# Interface determinants of a nanobody against a RelE/ParE family toxin

The target was a RelE/ParE family toxin of a type II toxin-antitoxin system from Lactobacillales; toxins of this kind are normally held in check by a partner antitoxin. The binder was a nanobody of 124 residues, and both chains are numbered sequentially from their first residue.

Target sequence: MTSNEEKNLTFLYPPAFDKEWKKCGLTQSDKEEMESLLSHFNQQENHIGRPYLGDTIQKTGGAIKLRFSPESSKKGKSGSYRIIYFIALENTYAFLDVYPKSAKESLTDRDKKEIKQFITDFKKITKKGAN

Starting nanobody sequence: QVKLEESGGGSVQTGGSLRLTCAASGRTRYLIAMGWFRQAPGKEREFVSGIELSGGSTGYADSVKGRFTISRDNAKNTVDLQMNSLKPEDTAIYYCAASINLRDPTSVEQYAYWGQGTQVTVSS

Predicted structure:
Amino acid sequence: MTSNEEKNLTFLYPPAFDKEWKKCGLTQSDKEEMESLLSHFNQQENHIGRPYLGDTIQKTGGAIKLRFSPESSKKGKSGSYRIIYFIALENTYAFLDVYPKSAKESLTDRDKKEIKQFITDFKKITKKGAN
Amino acid sequence: QVKLEESGGGSVQTGGSLRLTCAASGRTRYLIAMGWFRQAPGKEREFVSGIELSGGSTGYADSVKGRFTISRDNAKNTVDLQMNSLKPEDTAIYYCAASINLRDPTSVEQYAYWGQGTQVTVSS
């Protein structure tokens, strides 16, 4: 019998992210859908050469932009969404921002610099490693 | 960068109360947790209390349970520590700390940002 060997995934939601999630009209069910997409991809064997879902954002030190179209958006809601996140060691997913596709095409240089500083700080804490 | 500023320290008699406040400013958007540590002369910095900013879950060192209460105000980016029934053993410099991870809230190494500290002195 194949054991239920799930990697321990950690999803970190700063209050500011949850505020933007709600402001986008996204629900807890939509958040669970996003988590399922990320968990499913993480559990796949790495046969396709992709390390994560979404596209790396240059000049951020590893932030990823995920295109997210929840089932709720297919029922007449406008557009799809962009989720900005970072994957750290030990399967930690830190969520940084969420916005509708229509709100912006790309992050500003200032945004990227702030994210880069966050990722630098996060890596320092993870290397000290109480996991 | 994140700046943490403590206030509310001072001197009280045994059995007295103090309320500490920590105000966070700057890049607070990614903070996950905040807490209080303390350091008496000649001792290592030790955990006092912590709070998860999103869910409000709290933790306390055994030595302060029932006497200290931590609370947060996310709109103001502040965390308070209400300290009641103070004892001379509570005398220390109290430091606010903030983390961007939830792993081990009692470990000094898990906190990325620190305040300058505020003195609390409890006299007999």
């Amino acid at each position: 019998m194949t054991s239920n060997e799930e990697k321990n995934l950690t999803f970190l939601y700063p209050p500011a992210f949850d505020k933007e999630w709600k402001k986008c009209g996204l629900t807890q069910s939509d958040k669970e859908e996003m988590e399922s997409l990320l968990s499913h991809f993480n559990q796949q064997e790495n046969h396709i050469g992709r390390p994560y879902l979404g596209d790396t954002i240059q000049k951020t030190g590893g932030a990823i932009k995920l295109r997210f179209s929840p089932e709720s958006s297919k029922k007449g809601k406008s557009g799809s969404y962009r989720i900005i996140y970072f994957i750290a060691l030990e399967n930690t997913y830190a969520f940084l921002d969420v916005y509708p596709k229509s709100a912006k095409e790309s992050l500003t240089d200032r945004d990227k610099k702030e994210i880069k500083q966050f990722i630098t700080d996060f890596k320092k804490i993870t290397k000290k490693g109480a996991n | 960068q994140v700046k943490l500023e403590e206030s509310g320290g001072g001197s009280v008699q045994t059995g007295g109360s103090l309320r500490l406040t920590c105000a966070a400013s700057g890049r607070t958007r990614y903070l996950i947790a905040m807490g209080w540590f303390r350091q008496a002369p000649g001792k290592e910095r030790e955990f006092v209390s912590g709070i998860e900013l999103s869910g409000g879950s709290t933790g306390y060192a055994d030595s302060v349970k029932g006497r200290f209460t931590i609370s947060r105000d996310n709109a103001k980016n502040t965390v308070d520590l209400q300290m009641n029934s103070l004892k001379p053993e509570d005398t220390a410099i109290y430091y606010c700390a903030a983390s961007i991870n939830l792993r081990d809230p009692t470990s000094v190494e898990q906190y990325a940002y620190w305040g300058q500290g505020t003195q609390v002195t409890v006299s007999s």

Every structure and every effect reported here was computed from predicted complexes and judged at the binding interface; nothing was measured in the laboratory.

## The binding site

The nanobody used all three of its CDR loops. On the target, the site combined a hydrophobic stretch, L12 to P15, with the strand residues F95, L96 and D97 and one face of the helical segment running from E114 to T126. That face mixed acidic residues (E114, D121) with greasy ones (F118, F122, I125).

In the starting design, binder residues R27, R29, Y30 and I32 of CDR1 lay across the strand and the near end of the helix. L53 and S54 of CDR2 sat by target P15, with S54 also H-bonded to D18. In CDR3, I100 and N101 met the helix, L102 touched L12, R103 paired with E90, and A112 and Y113 sat near I125 and D121. Each mutant was compared with the parent, meaning the best design up to that point, and its swaps were kept only if it was predicted to improve on that parent.

## CDR1 and the edge of CDR3

The I32L mutant changed one CDR1 residue facing the target's L12 to P14 stretch. The swap was predicted to be beneficial, and L32 was carried forward. I32 had packed against L12, Y13 and P14, whereas L32 kept L12 and P14 and lost Y13. The contact list was therefore shorter, not longer. Leucine and isoleucine are equally greasy and similar in size, so the gain probably came from a better fit of the side chain's shape.

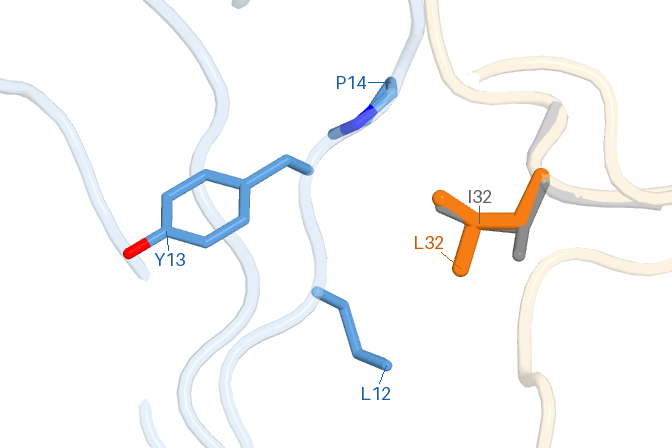
Close-up of the I32L swap with target residues L12, Y13 and P14; the old side chain is gray, the new one orange and the target's residues blue. Here and below, any dashes link polar atoms that lie close in one sampled model; only those that persist from model to model count as bonds in the text.

The next mutant joined two swaps, R29I in CDR1 and L102E in CDR3. Together they were predicted to weaken binding severely, and the parent was retained. R29 had packed on A16 and formed a salt bridge with D97, while L102 had packed on L12. Neither new side chain could be placed reliably, so its new contacts cannot be read. Losing a positive charge beside D97 and putting a negative one beside greasy L12 would both be expected to hurt, but this mutant could not divide the blame.

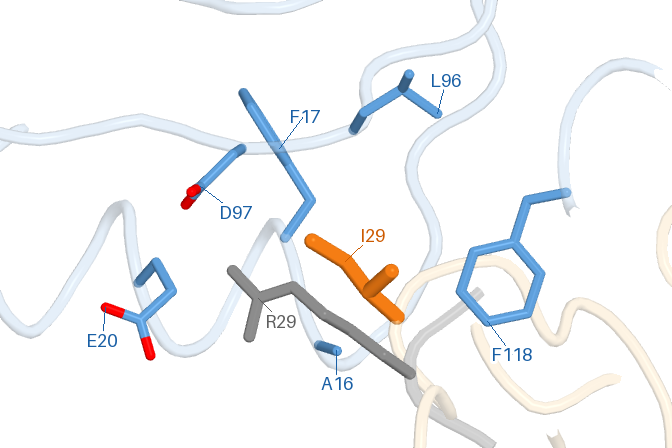
Close-up of the R29I swap with target residues A16, F17, E20, L96, D97 and F118.

R103N altered a CDR3 residue at the margin of the site. The swap was predicted to be neutral, and R103 stayed in the parent. The arginine had formed a salt bridge with E90 and an H-bond to the backbone of G129; N103 held no lasting contact with the target. The loss of a charged pair at no visible cost suggests that this one contributed little, perhaps because it lay at the edge.

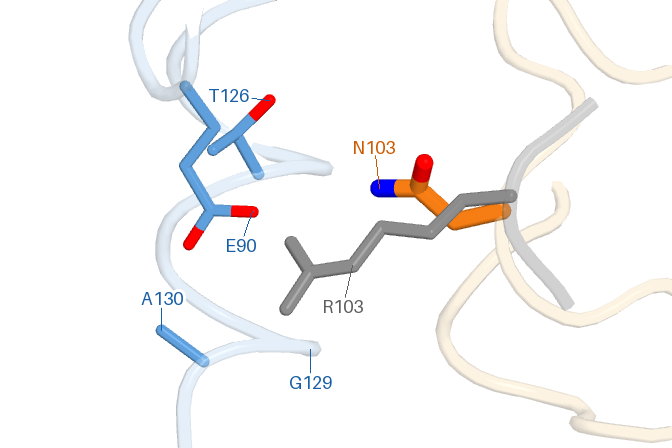
Close-up of the R103N swap with target residues E90, T126, G129 and A130.

With L32V, position 32 received a smaller aliphatic side chain. The mutant was predicted to bind about as well as the parent, which was left unchanged. V32 still packed on P14 but no longer reached L12. Elsewhere, binder residues N74, I100 and N101 picked up packing on P15, I125 and L12 respectively. Those gains may have offset the shorter side chain's lost contact.

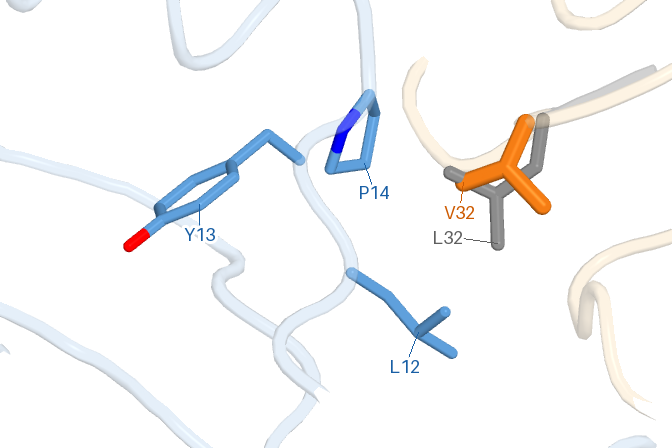
Close-up of the L32V swap with target residues L12, Y13 and P14.

R29Y replaced the CDR1 arginine beside D97 with an aromatic residue. It was predicted to be strongly destabilizing to the complex, so R29 remained. The parent's R29 packed on A16 and held its salt bridge with D97, but the position of Y29 was too uncertain to interpret. Tyrosine can form H-bonds yet carries no positive charge to pair with D97, which is the likeliest source of the penalty.

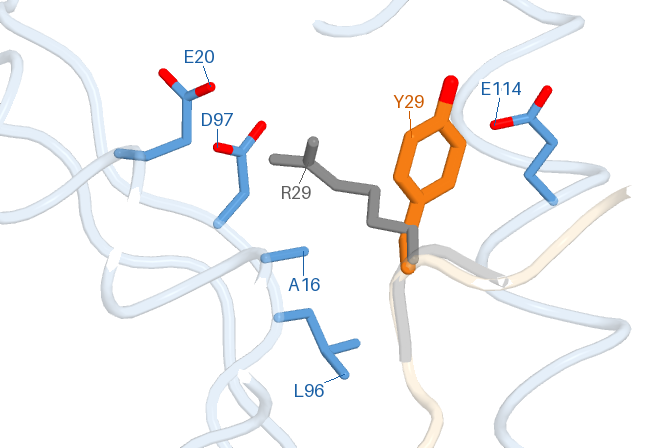
Close-up of the R29Y swap with target residues A16, E20, L96, D97 and E114.

## CDR3 against the helix, and its CDR1 neighbors

A112Y put a large aromatic side chain in place of a very small one where CDR3 met the helix. The swap was predicted to diminish binding greatly, and A112 was kept. Alanine had packed only on I125. Y112 packed on D121, K124 and I125 and added an H-bond to K124, while R103 lost its H-bond to the backbone of G129. The new contacts alone would have suggested an improvement; the extra bulk was probably costly in ways the contact list did not capture.

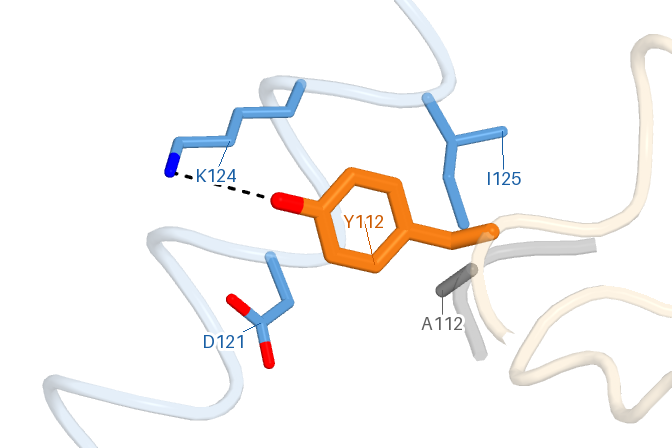
Close-up of the A112Y swap with target residues D121, K124 and I125.

In the R27M mutant, a CDR1 arginine near the start of the helical face became an uncharged, flexible side chain. The change was predicted to be harmless but no improvement, so the parent kept R27. In that parent, R27 packed on E114 without a recorded salt bridge. M27 packed on both E114 and Q117, while R103 again lost its H-bond to G129. Methionine's length probably let it preserve the packing that arginine had supplied.

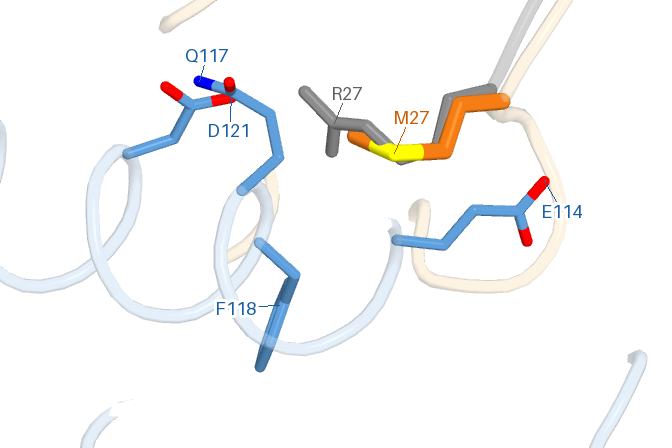
Close-up of the R27M swap with target residues E114, Q117, F118 and D121.

L102F enlarged the CDR3 side chain that faced target L12. It was predicted to be deleterious, and L102 stayed. The leucine had packed on L12, but F102 made no lasting contact with the target, and R103 lost its H-bond to G129. Phenylalanine is greasy too, so hydrophobicity by itself was not enough; its larger, flat ring probably did not suit the space that leucine had filled.

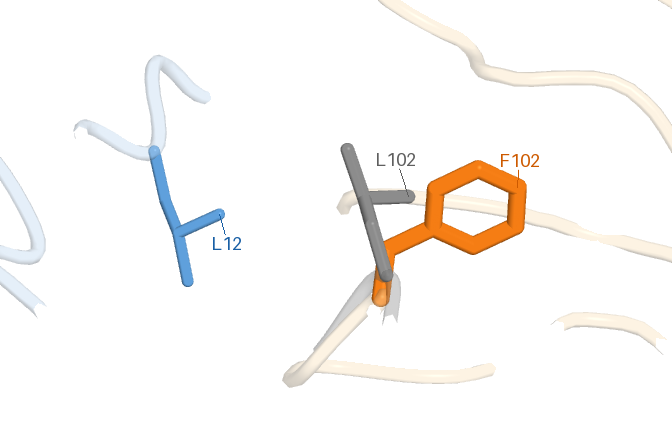
Close-up of the L102F swap with target residue L12.

L32Y returned to the CDR1 position near L12 and P14, this time with an aromatic residue. The mutant was predicted to bind far more weakly, and the parent was not replaced. L32 had packed on both target residues, while Y32 could not be positioned with any confidence. The likely problem was the ring's size, or its polar hydroxyl group, at a place where smaller aliphatic side chains had been accepted.

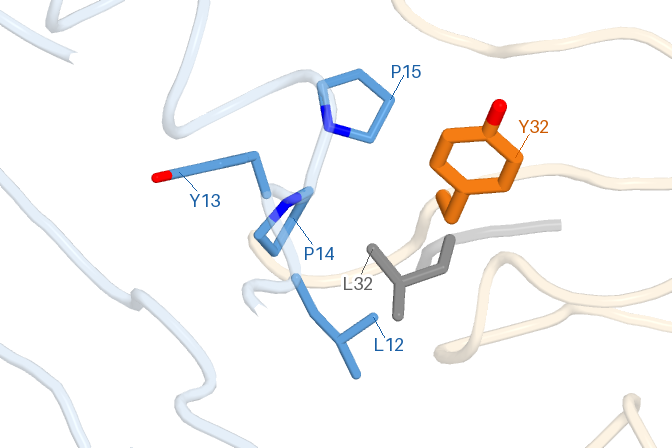
Close-up of the L32Y swap with target residues L12, Y13, P14 and P15.

A112V tested a more modest enlargement beside the helix. The swap was predicted to be harmful, though less so than tyrosine at the same position, and A112 was retained. V112 kept the packing on I125 and added D121, and binder residue I100 also gained I125. More contact again failed to bring a better prediction. Together with A112Y, this result suggests that the position was sensitive to added bulk.

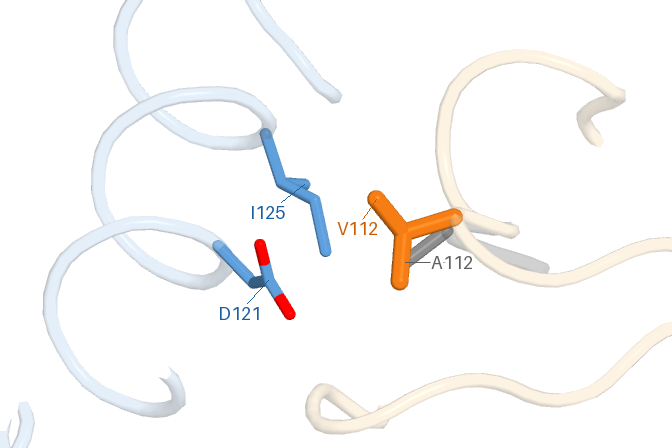
Close-up of the A112V swap with target residues D121 and I125.

Another mutant paired L32V in CDR1 with E109S in CDR3. The pair was predicted to leave binding essentially unchanged, so neither swap was adopted. V32 packed on P14 but not L12, as it had when tested alone. E109 had made only marginal contact with I125, and S109 was just as marginal against I125 and G129. N74, I100 and N101 gained the same packing seen with L32V alone, while A112 lost I125 and R103 lost G129. Since L32V alone was also neutral, E109S appeared to add little either way.

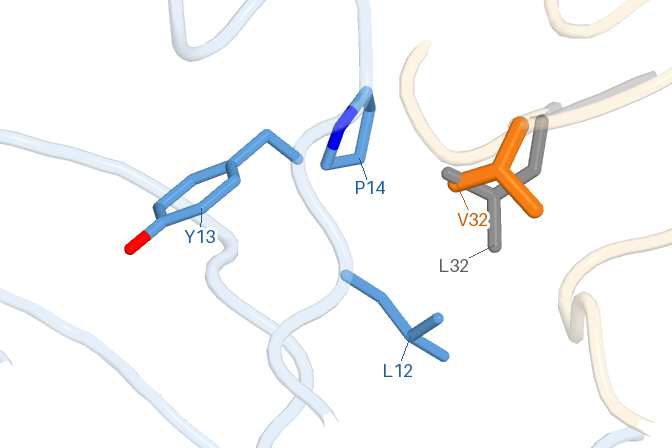
Close-up of the L32V swap with target residues L12, Y13 and P14.

L102I exchanged the CDR3 leucine for its isomer. It was predicted to be harmful, and the parent kept L102. The packing on L12 survived, and the only recorded loss was R103's H-bond to G129. That loss was an unconvincing explanation, because R27M had shown it without a penalty. A difference in shape between the two side chains may have mattered, but the contacts did not settle the question.

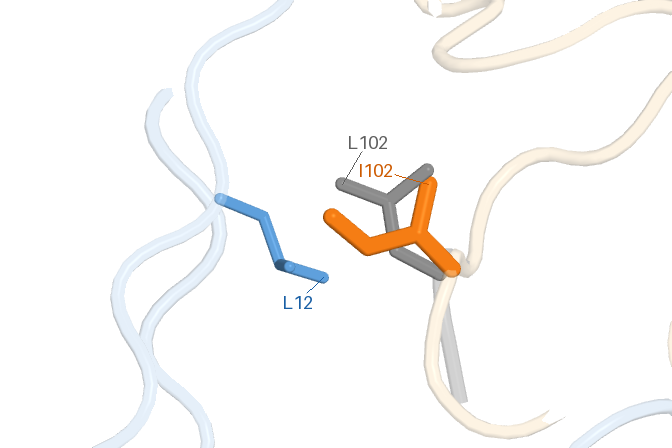
Close-up of the L102I swap with target residue L12.

## The aromatic and basic side of CDR1

Y30W replaced one aromatic residue with a larger one between the target's strand and helix. It was predicted to strengthen binding, and W30 entered the parent. Y30 had packed on L96 and F118. W30 kept both, added P14, E114 and I115, and its side chain formed an H-bond to the backbone of L96. Nearby, R29 moved its salt bridge from D97 to E114. The broader aromatic surface probably accounted for much of the gain.

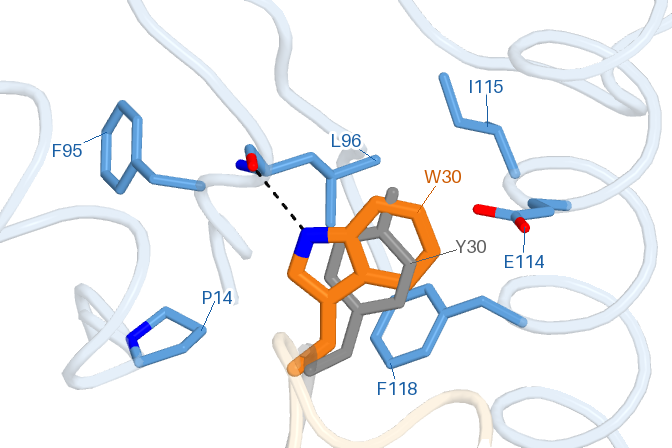
Close-up of the Y30W swap with target residues P14, F95, L96, E114, I115 and F118.

R27Y was made in this new setting, beside W30. The swap was predicted to be severely detrimental to the complex, and R27 was kept. The arginine now packed on E114 and Q117 and formed a salt bridge with D121. Y27 preserved the packing but not the salt bridge, and R29 lost its own with E114. The loss of positive charge facing an acidic patch is a reasonable explanation. R27M had been tolerated earlier, but in a parent where R27 had no recorded salt bridge to lose.

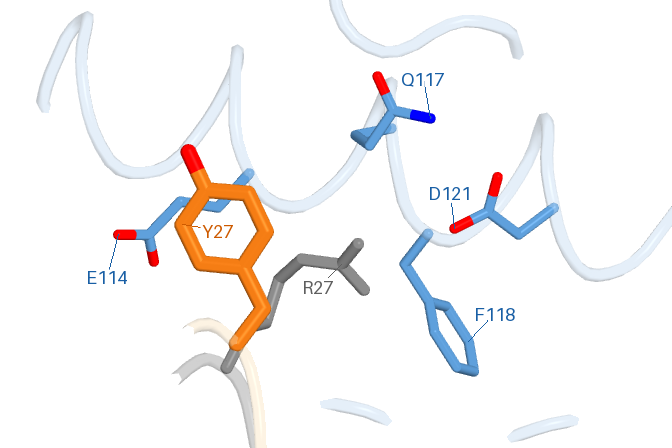
Close-up of the R27Y swap with target residues E114, Q117, F118 and D121.

## CDR3 and CDR2 in combination

I100L and A112W changed two CDR3 residues that faced the helix. The double mutant was predicted to destabilize the complex strongly, and the parent stood. I100 had packed on F118, D121 and F122, and A112 on I125; neither replacement could be located reliably. The poor results of valine and tyrosine at position 112 make the bulky tryptophan a natural suspect, but I100L was never tested alone, so its share remains unknown.

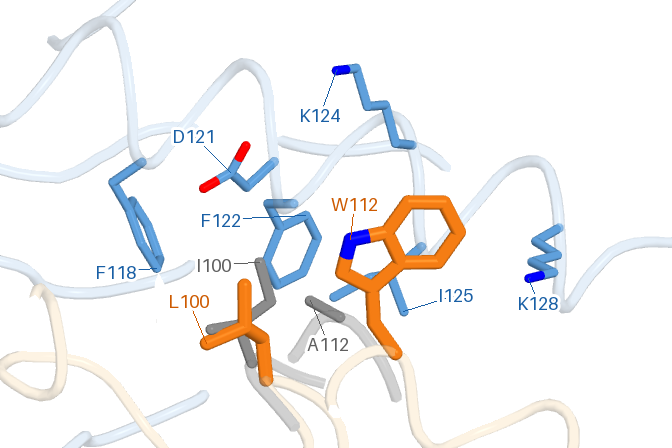
Close-up of the I100L and A112W swaps with target residues F118, D121, F122, K124, I125 and K128.

S54N in CDR2 was combined with N101T in CDR3. The pair was predicted to boost binding, and both swaps were carried forward. S54 had packed on P15 in the parent. N54 kept that packing and added side-chain H-bonds to D18 and to the backbone of Y13. T101 packed on F122 just as N101 had, and R29 shifted its salt bridge from E114 back to D97. Asparagine's longer polar side chain offers a plausible reason for the gain, though the two swaps were not separated.

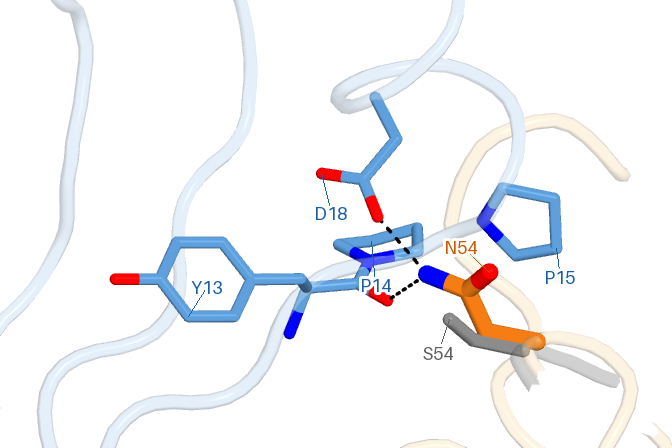
Close-up of the S54N swap with target residues Y13, P14, P15 and D18.

This mutant was the best design overall. It carried I32L, Y30W, S54N and N101T, and was predicted to bind far better than the starting nanobody.

Final nanobody sequence: QVKLEESGGGSVQTGGSLRLTCAASGRTRWLLAMGWFRQAPGKEREFVSGIELNGGSTGYADSVKGRFTISRDNAKNTVDLQMNSLKPEDTAIYYCAASITLRDPTSVEQYAYWGQGTQVTVSS

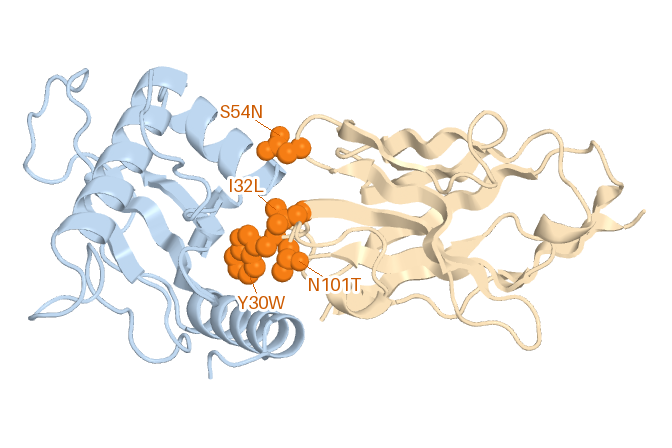
The whole final complex, with the target in pale blue, the binder in pale orange and the side chains that differ from the start shown as orange spheres.

## What this target wants from a binder

The predictions favored a binder whose CDR1 supplied most of the chemistry. Position 30 called for a broad aromatic residue, with tryptophan preferred to tyrosine across L96, I115 and F118. Position 32 suited a compact aliphatic side chain against L12 and P14: leucine was preferred to isoleucine, valine matched leucine, and tyrosine was to be avoided.

Positive charge suited the acidic surroundings of D97, E114 and D121. Arginine at position 29 was best kept, since tyrosine alone was strongly unfavorable there. Arginine at position 27 was also the safer choice once tryptophan occupied position 30; methionine had been neutral before that change and was not retested after it.

In CDR3, position 102 favored leucine specifically, as both isoleucine and phenylalanine were worse. Position 112 favored alanine, and larger side chains there should be avoided even when they appear to add contacts. Position 103 was more permissive, with asparagine doing as well as arginine. Isoleucine at position 100 packed well on the helix, but the case against leucine there is unproven.

In CDR2, asparagine at position 54 looked promising beside P15 and D18, although its benefit was seen only together with threonine at position 101. More broadly, the predictions favored fit and matching charge over the sheer number of contacts.